Designing a nanobody against a plant autophagy-related protein

How can a binder cover greasy side chains and pair with an exposed strand when the site is ringed with charge? That is the problem posed by this autophagy-related protein from a flowering plant, where nonpolar residues lie among lysines, arginines and acids. Nothing here was tested at the bench: the structures and all effects on binding are computed.

Target: MAKSSFKVEHPLERRQAESSRIREKYPDRIPVIVERAEKSDISDIDKKKYLVPADLTVGQFVYVVRKRINLSAEMAIFVFVRNILPPTAALMSAIYEENKDEDGFLYMTYSGENTFGFLELGN

Starting nanobody: QVQLVQSGGGLVQAGGSLRLSCAASVRMDDIITIGWYRQAPGKQRELVADINFLGSTNYADSGKGRFTISRDNAKNTVYLQMNRLKPEDTAVYYCHAEFVLMDLPPAWGQGTQVTVSS

Predicted complex (target, then binder):
């Protein structure tokens, strides 16, 4: 199972401290780590750390990710939380409360392919 | 470190028009919401209008129907067209942006005076 590069680069205590400070300063925002799925051929994202309005939907945030990687309108992107595609109409705040990591960040991975069954088996 | 550089404003007679501009030092793709607040002497800063990354606009009642916010992504610039100005629109207008990246704190422009004479 591939480990998040953000988790590799930063010890848990440091990640917890950062998320706690951010949540105190911006209580209406969701701290999110966005990374490309391992072995995806889609463009890599240049920045990992995001601060997202709590009332944004998953679908609206996927649009943000598309713009960051400059993905053409005809190309598909799939954004996973814990290897599962969340409903696009779900609020980021709801996804966060159900899926936040012990470090206080929500981790999302994106891929150009819907590998739902394979990701569950390979992780 | 994000800079919001405002232009426009000035003195205008009641009924007149002004167009405010706010140029961002970052791409529009980095911005969740950008718009204007205003502050009249002795009053709190209040929202005037904003536009989000989806193009959805929000207007305060005080300027609704008279003010139009728009953006030009190629120029990283947002505009506030203010028509049929009233003396009560007199205030310092501040551009404000919130960003999607955690490392970019919200930013304010330098402010521009709008004075509407009767």
């Amino acid at each position: 199972m591939a480990k998040s590069s953000f988790k590799v680069e930063h010890p848990l205590e440091r990640r917890q401290a950062e998320s706690s400070r951010i949540r105190e300063k911006y209580p209406d925002r969701i701290p999110v780590i966005v990374e490309r799925a391992e072995k995806s051929d889609i463009s890599d994202i240049d920045k990992k750390k995001y601060l997202v309005p709590a009332d944004l939907t998953v679908g609206q945030f996927v649009y943000v990710v598309r713009k960051r990687i400059n993905l053409s309108a005809e190309m598909a992107i799939f954004v996973f939380v814990r290897n599962i595609l969340p409903p696009t109409a779900a609020l980021m705040s709801a996804i966060y409360e159900e899926n936040k990591d012990e470090d206080g960040f929500l981790y999302m991975t994106y891929s150009g392919e819907n590998t739902f069954g394979f990701l569950e088996l390979g992780n | 470190q994000v800079q919001l550089v405002q232009s426009g404003g000035g003195l205008v007679q009641a009924g007149g028009s002004l167009r405010l501009s706010c140029a961002a030092s970052v791409r529009m793709d980095d911005i969740i919401t950008i718009g204007w607040y205003r502050q009249a002497p002795g009053k709190q800063r209040e929202l005037v209008a904003d536009i989000n990354f989806l193009g959805s606009t929000n207007y305060a009642d005080s300027g609704k129907g008279r003010f139009t916010i728009s953006r030009d992504n190629a120029k990283n610039t947002v505009y506030l067209q203010m028509n049929r100005l009233k003396p009560e629109d007199t205030a310092v207008y501040y551009c404000h942006a919130e960003f999607v990246l955690m490392d970019l704190p919200p930013a304010w422009g330098q402010g521009t005076q709008v004075t509407v004479s009767s």

Numbering is sequential along each chain, not by an antibody scheme. The binder's CDR3 loop runs along the target strand carrying Lys49, Tyr50 and Leu51, while CDR1 and CDR2 meet the helix bearing Val64 and Arg68. Every change is to the binder and is made on the reference, the best design so far.

Round 1. Binder Glu98 forms a salt bridge with target Arg29, and Met102 nestles among target Ile22, Pro31, Leu51 and Phe105. Does E98Y/M102L make a better or a worse binder? Prediction: a better binder, which becomes the reference. Tyr98 hydrogen-bonds to Arg29 and the Leu51 backbone and lies against Pro53. Leu102 touches less of the pocket but keeps the backbone bond to target Lys49. Tyrosine's mix of polar and ring contacts may outweigh the salt bridge, though either change could be responsible.

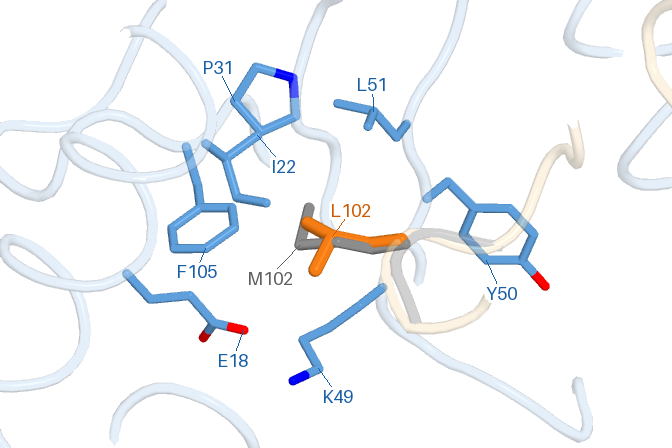
M102L near target Ile22, Pro31 and Phe105, with the old side chain gray, the new one orange and target residues blue. The close-ups each come from a single predicted structure, whose polar contacts are dashed; some don't hold up in repeat predictions, and the text doesn't count them.

Round 2. Binder Phe99 grazes target Leu51, Val100 touches Tyr50 and Val64, Leu101 rests on Lys47, Tyr50 and Arg68, and Pro106 meets Tyr26. Does F99L/V100W/L101F/P106A bind less or more avidly? Prediction: more avidly, and all are carried forward. Trp100 additionally reaches target Val52, Leu56 and Phe61, while Phe101 keeps leucine's partners. The Leu99 backbone bonds to Arg29, and Ala106 makes no lasting contact. The indole plausibly fills a hollow that valine left partly empty, but its share is not isolated.

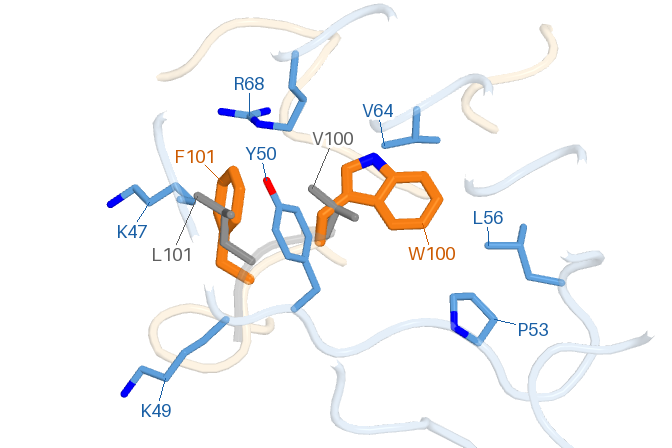
V100W/L101F with target Lys47, Tyr50, Leu56, Val64 and Arg68.

Round 3. Binder Asp29 pairs with target Lys67, and Leu102 occupies the Ile22 pocket. Would D29E/L102Y be a gain or a loss? Prediction: a large loss, so the reference stands. Tyr102 adds hydrogen bonds to target Glu18, but Glu29 gives up the salt bridge and binder Phe101 leaves target Tyr50. The ring may be too bulky to enter without shifting the loop, and the lost charge pair may also count.

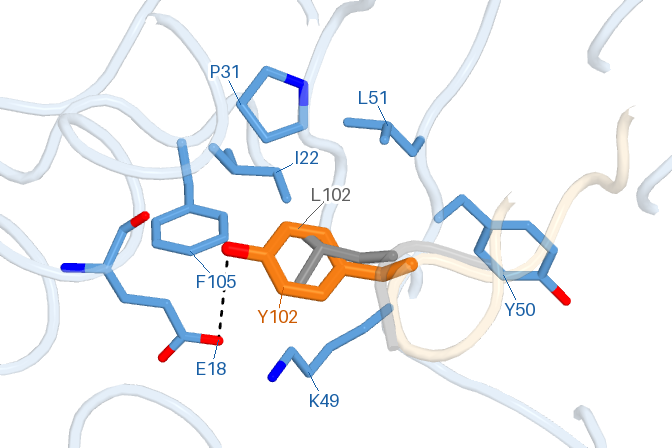
L102Y among target Glu18, Ile22, Pro31 and Phe105.

Round 4. Binder Trp100 fills the hollow by target Leu56 and Phe61, and Leu102 bonds to the Lys49 backbone. Could W100F/L102W weaken the interaction, or strengthen it? Prediction: it weakens it greatly and is discarded. Phe100 no longer reaches Leu56 or Phe61. Trp102 finds target Ile33 and bonds to Glu18, but loses the backbone pairing. One pocket is probably underfilled and the other crowded.

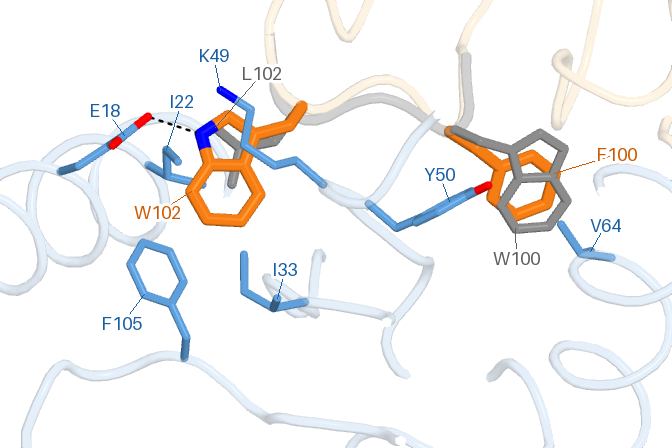
W100F/L102W with target Glu18, Ile22, Ile33, Tyr50 and Val64.

Round 5. Binder Arg27 sits near the like-charged target Arg68, Asp29 and Asp30 pair with Lys67 and Arg68, and Tyr98 now only brushes Arg29. Is R27Q/D29V/D30H/Y98W a gain, a loss or neutral? Prediction: a loss, leaving the reference in place. Gln27 has no stable partner, Val29 leans on Lys67, His30 hydrogen-bonds to Arg68, and Trp98 meets target Tyr26. Neutral contacts seem a poor substitute for salt bridges on this basic patch, even with the repulsion relieved.

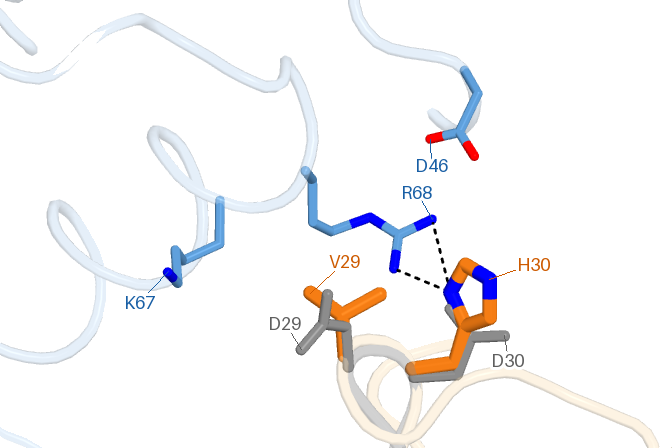
D29V/D30H near target Asp46, Lys67 and Arg68.

Round 6. Binder Asp29 pairs with target Lys67, and Leu102 contacts Glu18, Ile22 and Phe105. Is D29Y/L102M a stronger or a weaker binder? Prediction: weaker, so it is set aside. Met102 keeps nearly all of leucine's contacts, whereas Tyr29 merely skims target Arg68. The missing salt bridge is the likelier cause, though leucine may also fit better.

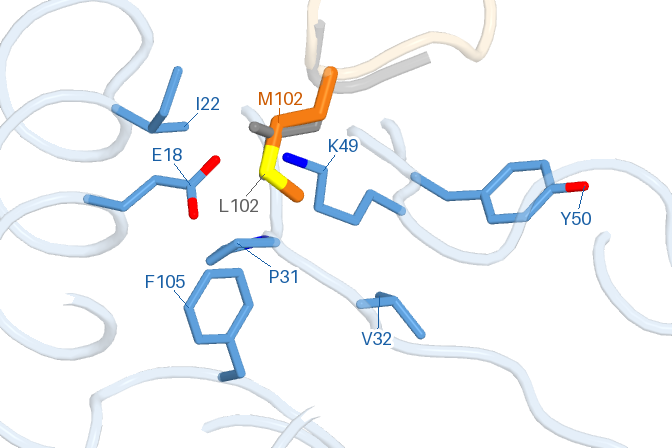
L102M among target Glu18, Ile22, Pro31 and Phe105.

Round 7. Binder Phe101 lies on target Lys47, Tyr50 and Arg68, and Asp29 pairs with Lys67. Does D29E/F101W improve or worsen the binder? Prediction: it makes it far worse, and neither change is kept. Trp101 finds no new partner, and Glu29 has no dependable contact. Retaining the charge may not suffice when a longer side chain misplaces it, although the contacts hardly explain so large a drop.

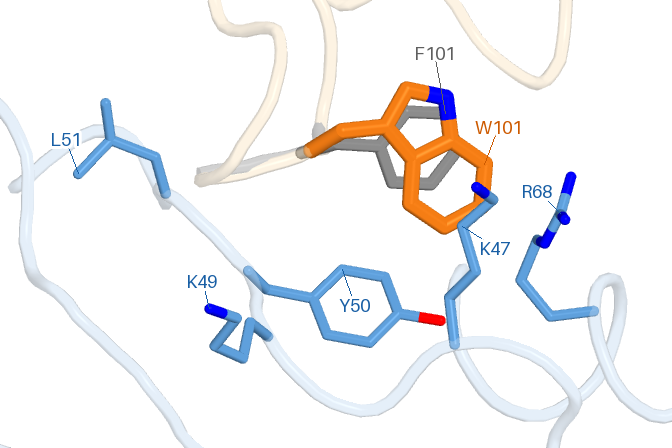
F101W beside target Lys47, Tyr50 and Arg68.

Round 8. Binder Leu54 grazes target Gln60, and Leu99 bonds through its backbone to Arg29. Does L54Q/L99Y bind less or more avidly? Prediction: about equally avidly, so the reference stays. Gln54 hydrogen-bonds to Gln60, while Tyr99 loses the Arg29 bond and only brushes target Leu51. The effects may cancel, or both side chains may be too peripheral to matter much.

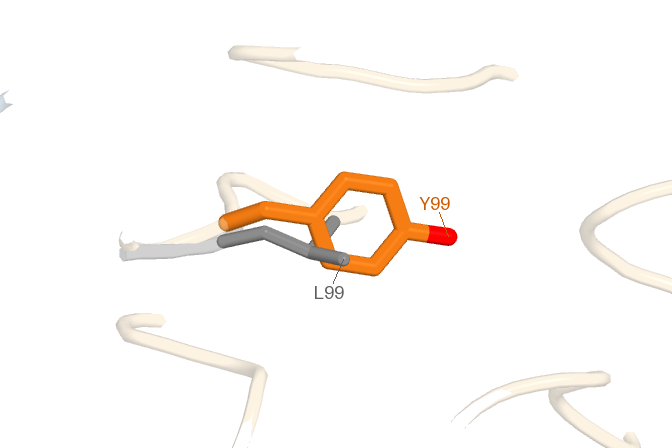
L99Y, with no target residue close enough to be drawn.

Round 9. Binder Tyr98 skims target Arg29, and Asp103 forms a salt bridge with Lys49 close to the like-charged Glu18. Would Y98W/D103Y be a gain or a loss? Prediction: a loss, and it is dropped. Trp98 lies against target Tyr26 and Arg29, but Tyr103 has no lasting partner and binder Leu99 loses its backbone bond. The salt bridge was probably worth more than the nearby repulsion cost.

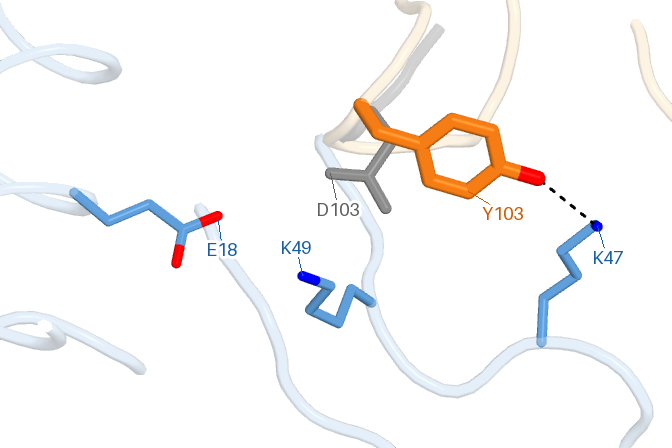
D103Y near target Glu18, Lys47 and Lys49.

Round 10. Binder Leu54 lightly meets target Gln60, and Pro105 rests on Tyr26 and Leu51 with its backbone bonded to Arg29. Could L54N/P105W weaken the interaction, or strengthen it? Prediction: it weakens it sharply, and the reference holds. Asn54 stays marginal. Trp105 keeps the packing but not the bond, and binder Leu102 slips off target Pro31. Proline's rigidity may help hold the loop in shape.

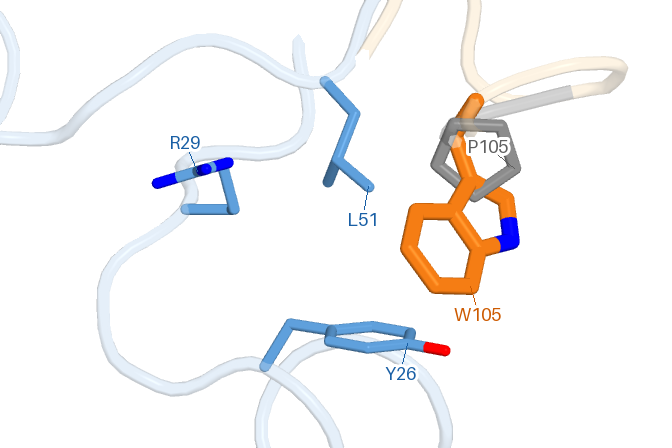
P105W beside target Tyr26, Arg29 and Leu51.

Round 11. Binder Trp100 and Leu102 fill the pockets by target Val64 and Ile22. Does W100L/L102R count as a gain, a loss or neutral? Prediction: a large loss, not carried forward. The complex cannot be modelled reliably, so there are no new contacts to read. Shrinking one nonpolar anchor while charging the other presumably leaves little to hold the loop.

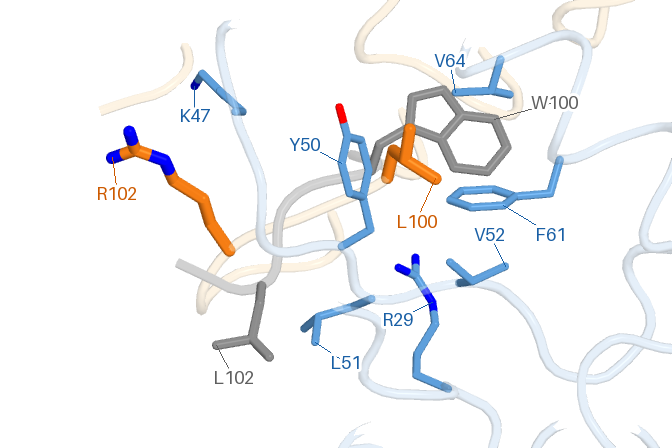
W100L/L102R with target Tyr50, Leu51, Val52, Phe61 and Val64.

Round 12. Binder Leu102 sits in the target's Ile22 pocket, and Pro105 touches Tyr26, Leu51 and Arg29. Is L102R/P105V stronger or weaker than the reference? Prediction: much weaker, so it is rejected. Arg102 approaches the like-charged target Arg21 and loses the Lys49 backbone bond, and binder Asp103 loses its salt bridge. Val105 retains only Tyr26. A positive charge appears ill suited to this greasy pocket, and removing proline may compound the damage.

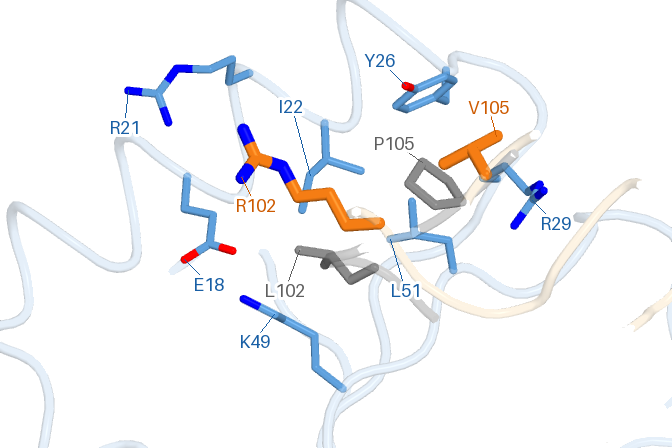
L102R/P105V with target Arg21, Ile22, Tyr26 and Lys49.

Round 13. Binder Trp100 spans target Tyr50 to Val64, and Pro105 covers Tyr26 and Leu51. Does W100F/P105D yield a better or a worse binder? Prediction: a far worse one, and the reference remains. No trustworthy arrangement of the complex emerges. By inference, a smaller anchor and a flexible, charged replacement for proline could both loosen the loop.

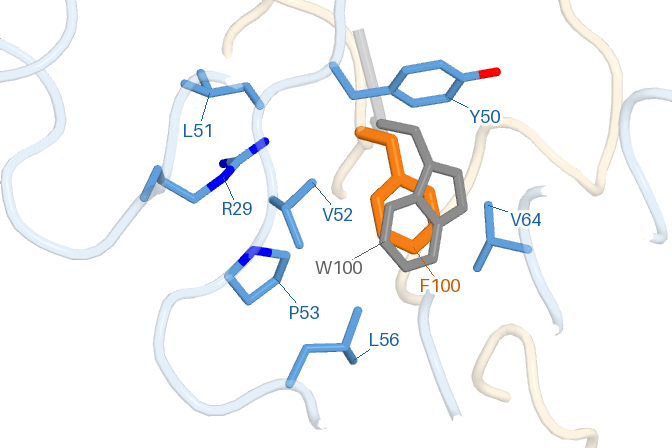
W100F near target Tyr50, Val52, Leu56 and Val64.

Round 14. Binder Ile32 touches target Pro53, while Thr33 has no regular partner. Does I32F/T33K bind less or more avidly? Prediction: more avidly, making it the new reference. Phe32 keeps Pro53 and adds target Arg29, though binder Trp100 leaves target Phe61. Lys33 makes no lasting contact. An aromatic face suits both proline and arginine, so Phe32 is the likelier contributor, but an indirect effect of Lys33 is possible.

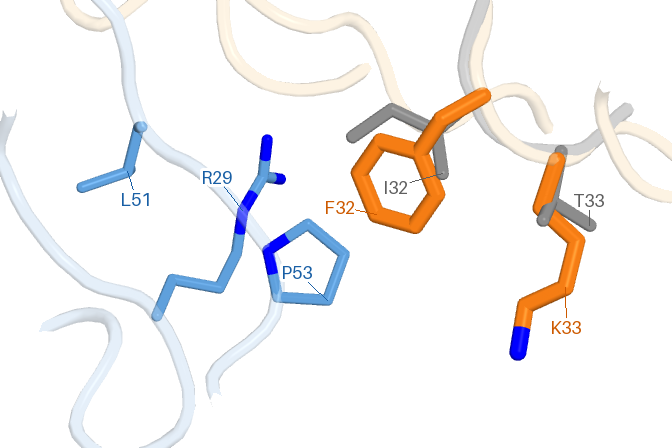
I32F/T33K near target Arg29, Leu51 and Pro53.

Round 15. Binder Phe32 covers target Arg29 and Pro53, Tyr98 grazes Arg29, Phe101 lies on Lys47, Tyr50 and Arg68, and Leu102 fills the Ile22 pocket. Would F32I/Y98V/F101L/L102I be a gain or a loss? Prediction: a heavy loss, and none is kept. Ile32 loses Arg29, Leu101 loses Arg68, and Ile102 loses target Glu18, Tyr50 and Phe105, while Val98 stays marginal. Smaller or differently branched side chains probably cover the site less well.

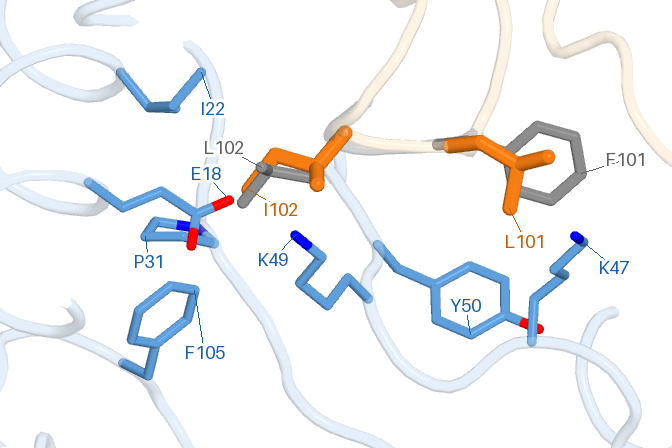
F101L/L102I with target Ile22, Lys47, Tyr50 and Phe105.

Round 16. Binder Phe32 touches target Arg29 and Pro53, Trp100 and Phe101 flank Tyr50, and Leu102 meets Ile22. Could F32I/W100F/F101L/L102M weaken the interaction, or strengthen it? Prediction: it weakens it, so the reference is unchanged. Met102 still fills its pocket, but Ile32 loses Arg29, Phe100 loses target Tyr50 and Val52, and Leu101 keeps only Lys47. Reduced aromatic coverage is the likely cost.

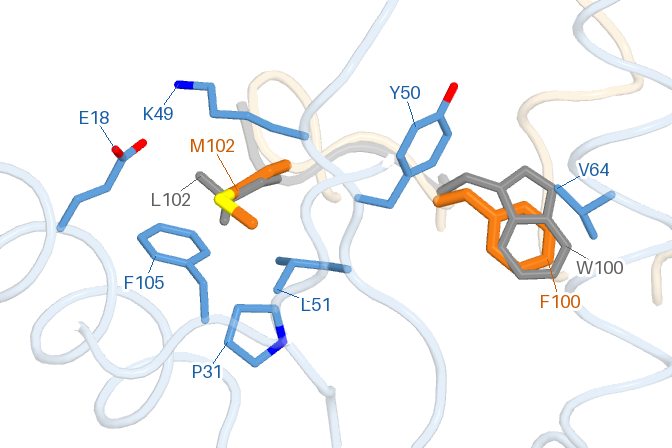
W100F/L102M with target Pro31, Tyr50, Val64 and Phe105.

Round 17. Binder Arg27 lies near target Arg68, and Trp100 contacts Tyr50, Val52, Pro53, Leu56 and Val64. Is R27Y/W100L a gain, a loss or neutral? Prediction: a large loss, and it is not adopted. Tyr27 finds no stable partner. Leu100 keeps the backbone bond to target Leu51 but touches only Pro53 and Val64. As with phenylalanine, the smaller side chain seems to underfill the hollow.

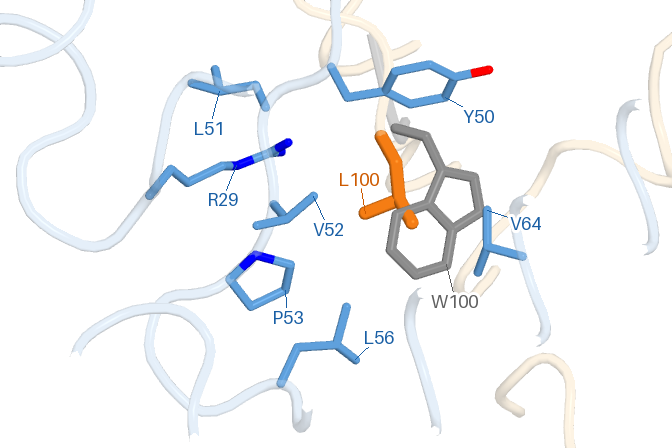
W100L near target Tyr50, Pro53, Leu56 and Val64.

The best design overall comes from round 14 and carries I32F/T33K/E98Y/F99L/V100W/L101F/M102L/P106A. Its interface is modelled with confidence, and it is predicted to bind far better than the starting nanobody.

Final nanobody: QVQLVQSGGGLVQAGGSLRLSCAASVRMDDIFKIGWYRQAPGKQRELVADINFLGSTNYADSGKGRFTISRDNAKNTVYLQMNRLKPEDTAVYYCHAYLWFLDLPAAWGQGTQVTVSS

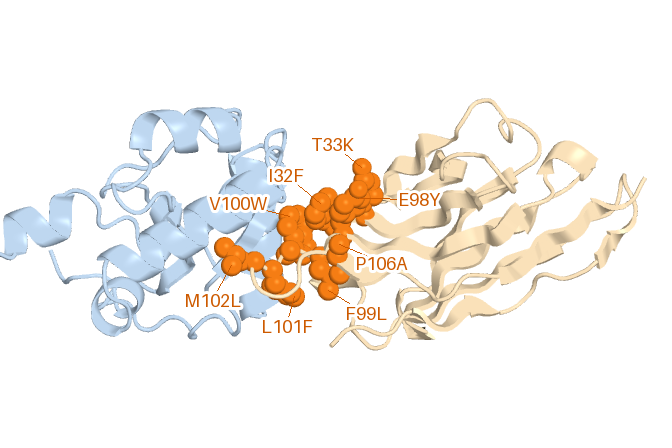
The whole final complex, with the target pale blue, the binder pale orange and side chains that differ from the start as orange spheres.

What does this target want? Changes always came in groups, so each preference is an inference. The predictions favor a CDR3 whose backbone pairs with target Leu51 and Lys49, anchored by tryptophan at binder position 100 and leucine at 102, where methionine also fits. Around these they favor Phe101 over target Tyr50, Pro105 against Tyr26, and Phe32 across Arg29 and Pro53, with the untested binder Phe53 on the helix.

At the rim they favor aspartates: binder Asp30 and Asp103 for target Arg68 and Lys49, and Asp29 beside the basic helix, though in the final model it bonds to the Arg68 backbone instead of pairing with Lys67. They weigh against a smaller residue at 100, a ring or positive charge at 102, and replacing Pro105 or those aspartates, even with glutamate at 29.